Engineer: The starting design is a 92-residue minibinder against a MoaD/ThiS family protein from Actinomycetes.

Target: MAHRAVDDQQNQTASESPRVTVRYWAAARAAAGVDEETIFGRNVAEVLTAAVRAHDGDLRFERVLRLSSILVGEAPVGTRELETVVVESGDVLEILPPFAGG

Starting design: SEEEIEEFKEELDDVLTDYMIYALANKGFVEKYGMSLEEFYDALSDIYEKLVDIAESGDLERAREIMEEIRDYLERGEYDKILDVIIEVLRQ

Modelled complex:
Amino acid sequence: MAHRAVDDQQNQTASESPRVTVRYWAAARAAAGVDEETIFGRNVAEVLTAAVRAHDGDLRFERVLRLSSILVGEAPVGTRELETVVVESGDVLEILPPFAGG
Amino acid sequence: SEEEIEEFKEELDDVLTDYMIYALANKGFVEKYGMSLEEFYDALSDIYEKLVDIAESGDLERAREIMEEIRDYLERGEYDKILDVIIEVLRQ
Repeated sequence: MAHRAVDDQQNQTASESPRVTVRYWAAARAAAGVDEETIFGRNVAEVLTAAVRAHDGDLRFERVLRLSSILVGEAPVGTRELETVVVESGDVLEILPPFAGG
Repeated sequence: SEEEIEEFKEELDDVLTDYMIYALANKGFVEKYGMSLEEFYDALSDIYEKLVDIAESGDLERAREIMEEIRDYLERGEYDKILDVIIEVLRQ
């Protein structure tokens, strides 16, 4: 009981990378096989690389991510370089694939 | 032509993606209409398919006119009017 909060903090501290939620829409959700998942990374590029690794380097999944629009919380990444877009623990990344679907 | 239709599809995808990005960035917007974000996404997918069907049936001019109206509203920040356009078109 007394160490519950410390354990939660220690888990995040032991991981030097921020803990983010990656949420998948439509074709991205189908390719991921889940609606959302927890991924660790310091920026969007690291998070996406780690997500692909968590899916065993699935080429279809990687391609869908590459084609997708990404938001960090309410802020679209837009044309920024992915490695420059810093994330923090508790952030949610939205993965929005093209409507073309195919 | 097939090239014009493919160009239209790419432009339409960009326009509707921008609208979905707005909804994701402003979650209160869809809630105002009693919709979940998933229902909102489904409506955008439906309008995409509807306008592509119109374009492929030979009425590219009409499909493009509707897309441009949506694009104009996006540029002006009149997001609720876009939804009105989509609902009206989907009723047809």

How does it sit?

Analyst: The binder's first and third helices cover the target's strand residues Trp25, Leu71 and Leu96 and its loop around Phe99, with polar contacts alongside. All structures and binding verdicts here come from computation, not experiment.

Engineer: The first trial is L44R, in the binder's third helix, where leucine rests against target Phe99. What happens?

Analyst: Predicted binding is reduced. Arginine still meets Phe99, but binder Tyr41 loses that contact, among other shifts. A charge probably suits this aromatic patch poorly.

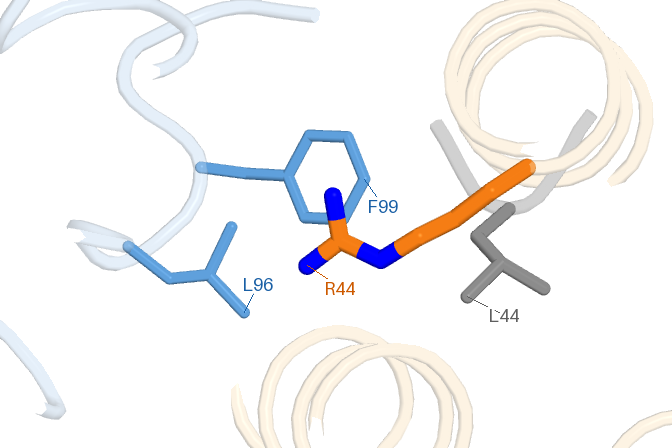
L44R near target Leu96 and Phe99, with the old side chain gray, the new one orange and target residues blue. Here and below, any dashes link polar atoms that lie close in one sampled model; the discussion ignores those that don't recur across predictions.

Engineer: What about D13M with M20I, in the first helix? Asp13 touches target Pro98 and hydrogen-bonds to the Phe99 backbone, while Met20 lies against target Trp25 and Leu96.

Analyst: A large predicted loss, with no reliable placement of the binder. Methionine cannot replace that hydrogen bond and isoleucine changes the shape, but either could be responsible.

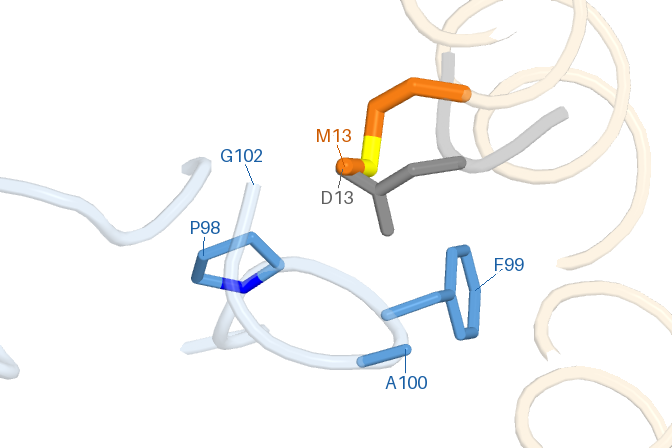
D13M near target Pro98, Phe99 and Ala100.

Engineer: And M20W alone, at that contact with target Trp25 and Leu96?

Analyst: It is far inferior by the score. Tryptophan reaches both residues, so the contacts explain little; its rigid bulk may fit less well than flexible methionine.

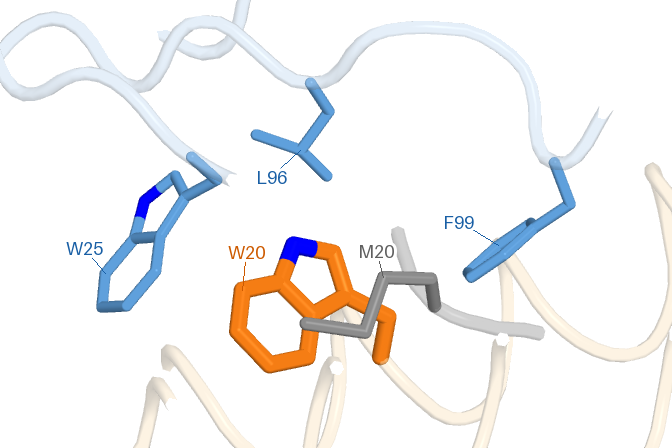
M20W with target Trp25, Leu96 and Phe99.

Engineer: A25S changes a first-helix alanine that touches target Glu74. How does it fare?

Analyst: Predicted binding is improved, making this the best design so far. Serine hydrogen-bonds to the Glu74 backbone, probably satisfying a polar group on that loop while adding little bulk.

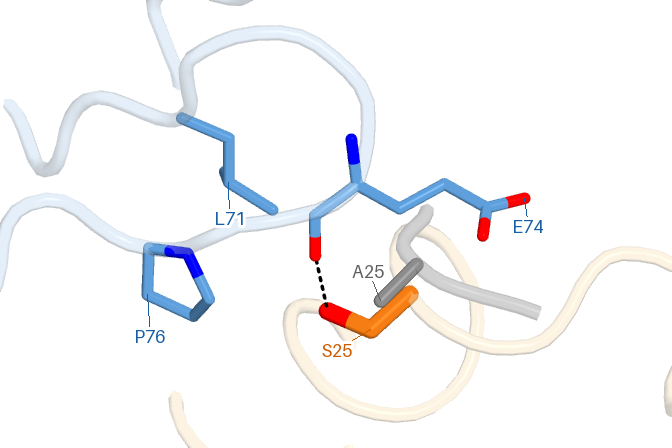
A25S with target Leu71, Glu74 and Pro76.

Engineer: Next door is L24M. In this design, the leucine contacts target Trp25 and Leu71.

Analyst: That brings a predicted gain and is carried forward. Methionine keeps both contacts and also reaches target Glu94, as leucine did in the starting design. A long, unbranched chain may follow these strands better.

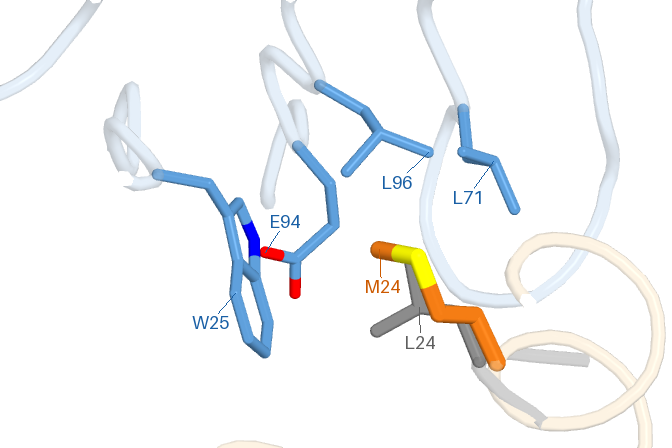
L24M with target Trp25, Leu71 and Glu94.

Engineer: What does M20T do to the methionine's fit against target Trp25 and Leu96?

Analyst: Predicted binding is greatly reduced. Threonine retains Leu96 but loses Trp25. With both a smaller and a larger residue faring badly, the site seems to need methionine's combination of reach and flexibility.

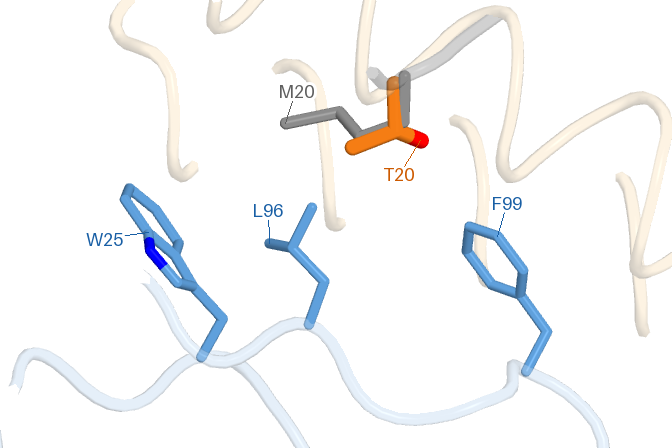
M20T with target Trp25 and Leu96.

Engineer: Now K27R with Y41H. Lys27, in the second helix, forms a salt bridge with target Glu74. Tyr41, in the third, touches target Trp25, Ala26, Leu96 and Phe99.

Analyst: The pair is superior by the score and becomes the best design so far. Arginine preserves the bridge, while histidine keeps only Trp25 and Phe99, and binder Ile21 loses target Leu71. The contacts do not explain the gain, and neither substitution can take sole credit.

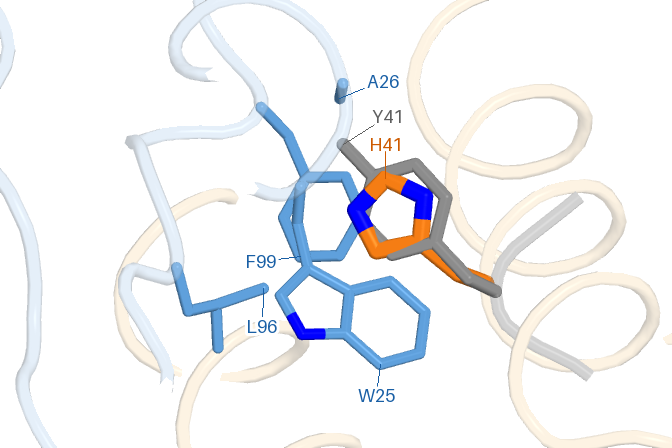
Y41H with target Trp25, Ala26, Leu96 and Phe99.

Engineer: What of T17R with S36T? Thr17, in the first helix, only grazes target Ser69, Leu96 and Phe99. Ser36, in a loop, has no lasting target contact.

Analyst: Predicted binding is essentially unchanged, so neither is kept. Arginine hydrogen-bonds to target Ser69 and the Leu67 backbone, and lies along Leu96, Pro98 and Phe99. The new threonine makes no stable contact.

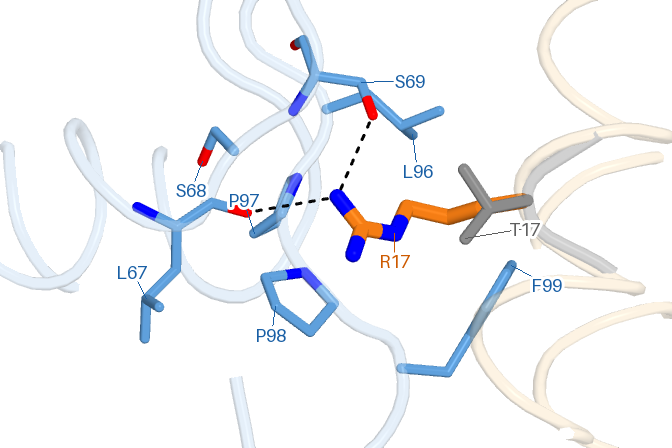
T17R with target Leu67, Ser69 and Phe99.

Engineer: And T17R by itself, replacing that lightly touching threonine?

Analyst: It is about level by the score and is not adopted. The same new contacts form, but the cost of ordering arginine and stripping away its water may cancel their benefit.

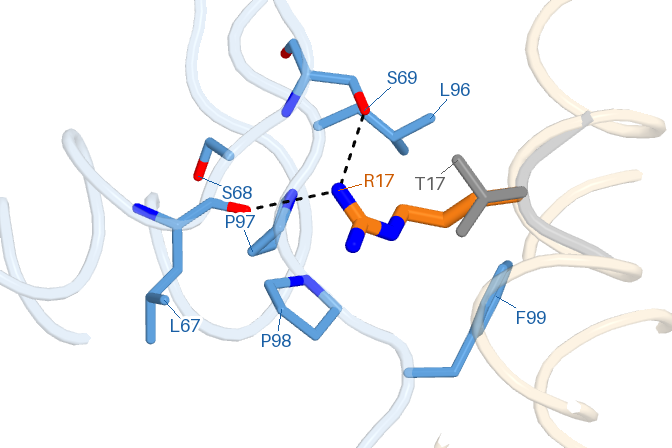
T17R with target Ser69, Leu96 and Pro98.

Engineer: M24I replaces the methionine spanning target Trp25, Leu71 and Glu94. What follows?

Analyst: A large predicted loss. Isoleucine holds only Leu71. Branching next to the backbone probably denies it the reach to Trp25 that both leucine and methionine have.

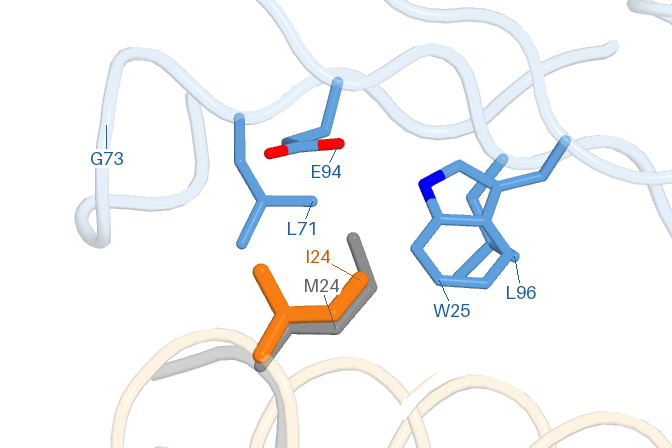
M24I with target Trp25, Leu71 and Glu94.

Engineer: How about M20I with M24R? Both methionines touch target Trp25, with Met20 also on Leu96 and Met24 on Leu71 and Glu94.

Analyst: The result is far inferior by the score, and the complex cannot be modelled with confidence. Branching at 20 or a charge at 24 could disrupt this hydrophobic center, but their effects cannot be separated.

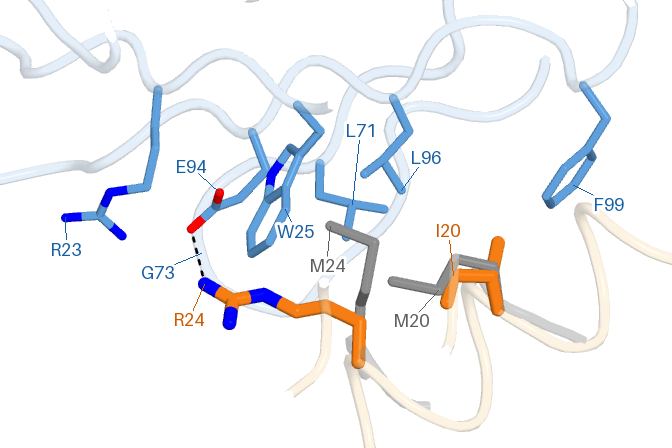
M20I and M24R near target Trp25, Leu71, Glu94 and Leu96.

Engineer: Take T17R with Y33E. Thr17 skims the target, and Tyr33, in the second helix, makes no persistent contact.

Analyst: There is no clear predicted gain or loss, and both are left out. Arginine makes its earlier contacts plus target Pro97, and binder Arg27 gains a bridge to target Glu94. Glu33 stays unengaged, which may explain why it is tolerated.

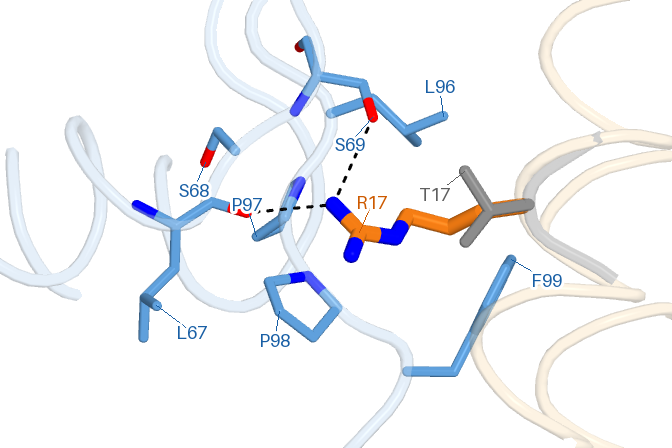
T17R with target Leu67, Ser69, Pro97 and Phe99.

Engineer: Y48L changes a third-helix tyrosine that touches target Phe99 and Ala100. Does it matter?

Analyst: Predicted binding holds about steady, and tyrosine stays. Leucine keeps Phe99 but loses Ala100, while binder Asp13 and Met20 gain packing against Phe99, perhaps compensating.

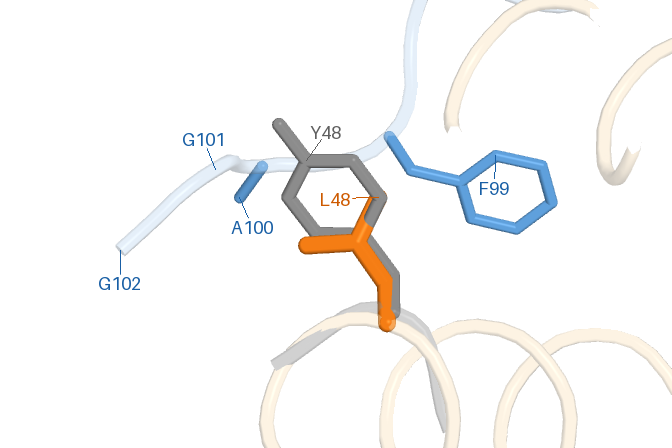
Y48L with target Phe99 and Ala100.

Engineer: What about T17R with I21V? Beside the marginal Thr17 contacts, first-helix Ile21 rests on target Pro76.

Analyst: The pair roughly ties by the score and is not retained. Arginine forms its usual hydrogen bonds, and valine still reaches Pro76, suggesting that a smaller hydrophobic residue can serve here.

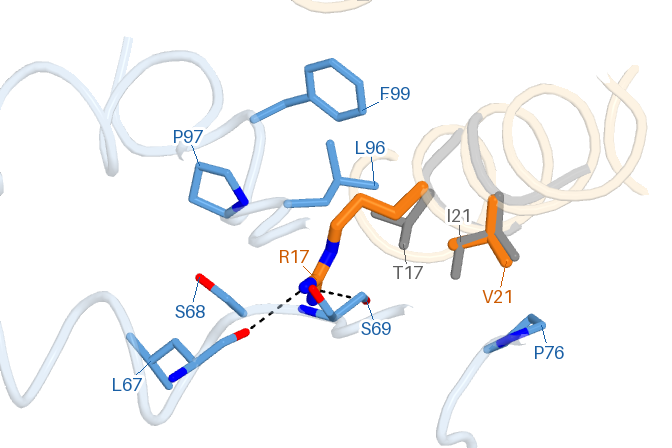
T17R and I21V with target Ser69, Pro76 and Phe99.

Engineer: And Y48F, removing the hydroxyl from the tyrosine against target Phe99 and Ala100?

Analyst: Predicted binding is effectively unchanged, so tyrosine remains. Phenylalanine keeps both contacts. Together with the leucine result, this suggests that hydrophobic cover of Phe99 is enough.

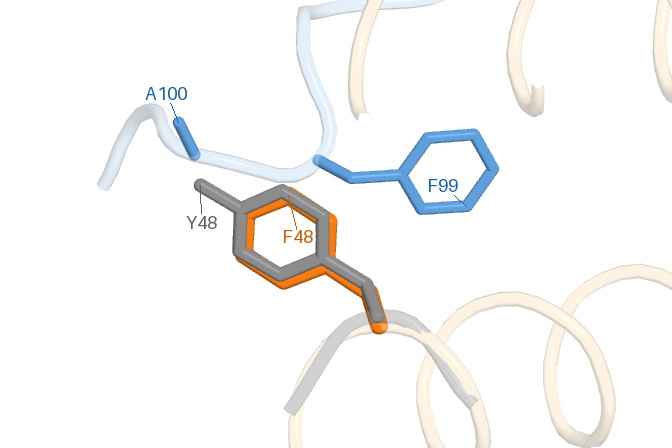
Y48F with target Phe99 and Ala100.

Engineer: R27A removes the arginine that lies against target Glu74 and pairs with its charge. What is the effect?

Analyst: Little changes by the score, and arginine stays. Alanine only brushes Glu74, so the bridge appears dispensable. That hints that Y41H drove the earlier paired gain, though it never appears alone.

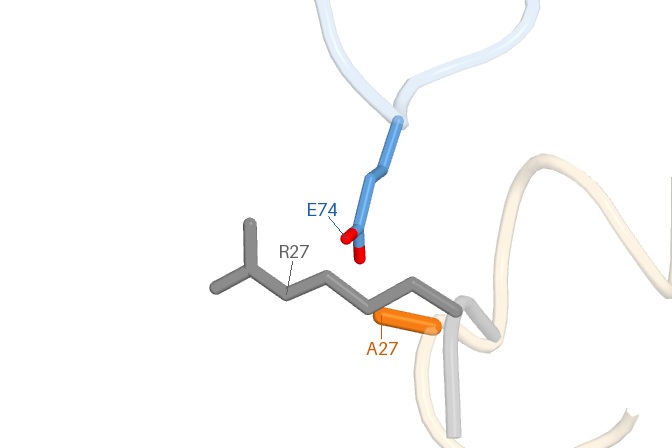
R27A with target Glu74.

Engineer: E38K reverses the charge of a third-helix glutamate that forms a salt bridge with target Arg29. How does that come out?

Analyst: Predicted binding is much the same, and glutamate is kept. Lysine puts a like charge near Arg29, but water may screen the repulsion, just as it may weaken the original attraction.

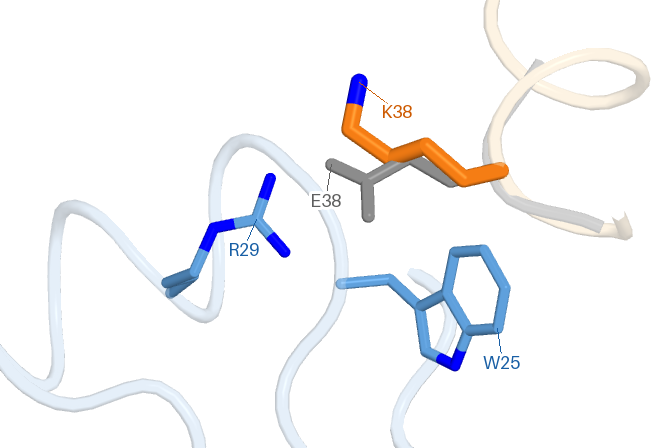
E38K with target Trp25 and Arg29.

Engineer: Which design is best overall?

Analyst: The one carrying A25S, L24M, K27R and Y41H. It is far superior to the start by the score, and its interface is confidently predicted.

Final design: SEEEIEEFKEELDDVLTDYMIYAMSNRGFVEKYGMSLEEFHDALSDIYEKLVDIAESGDLERAREIMEEIRDYLERGEYDKILDVIIEVLRQ

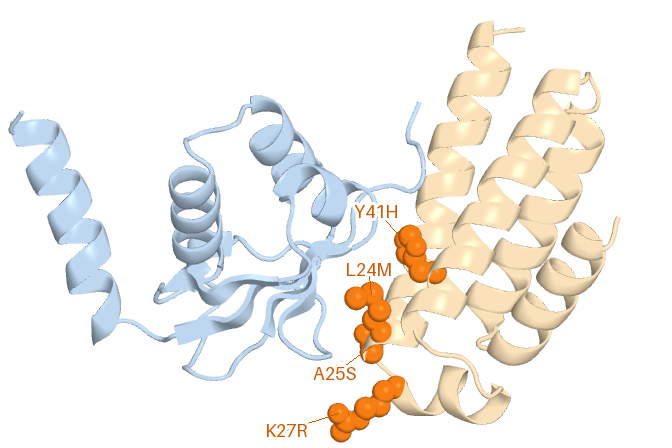
The final complex, with the target pale blue, the binder pale orange and side chains that differ from the start as orange spheres.

Engineer: So what does this target want from a binder?

Analyst: The predictions favor flexible, unbranched hydrophobic side chains at binder positions 20 and 24, with methionines covering target Trp25, Leu71 and Leu96. They also favor serine at 25, hydrogen-bonding to the target's Glu74 backbone. Around target Phe99, they support leucine at 44, a hydrophobic residue at 48 and, less certainly, histidine at 41. Binder Asp13, Leu16 and Leu37 also line the interface, though their individual importance is untested.

The salt bridges from binder positions 27 and 38 appear optional, and arginine at 17 adds contacts without a predicted gain. The predictions argue against tryptophan or threonine at 20, isoleucine at 24 and arginine at 44: close hydrophobic fit seems to matter more than additional charged contacts.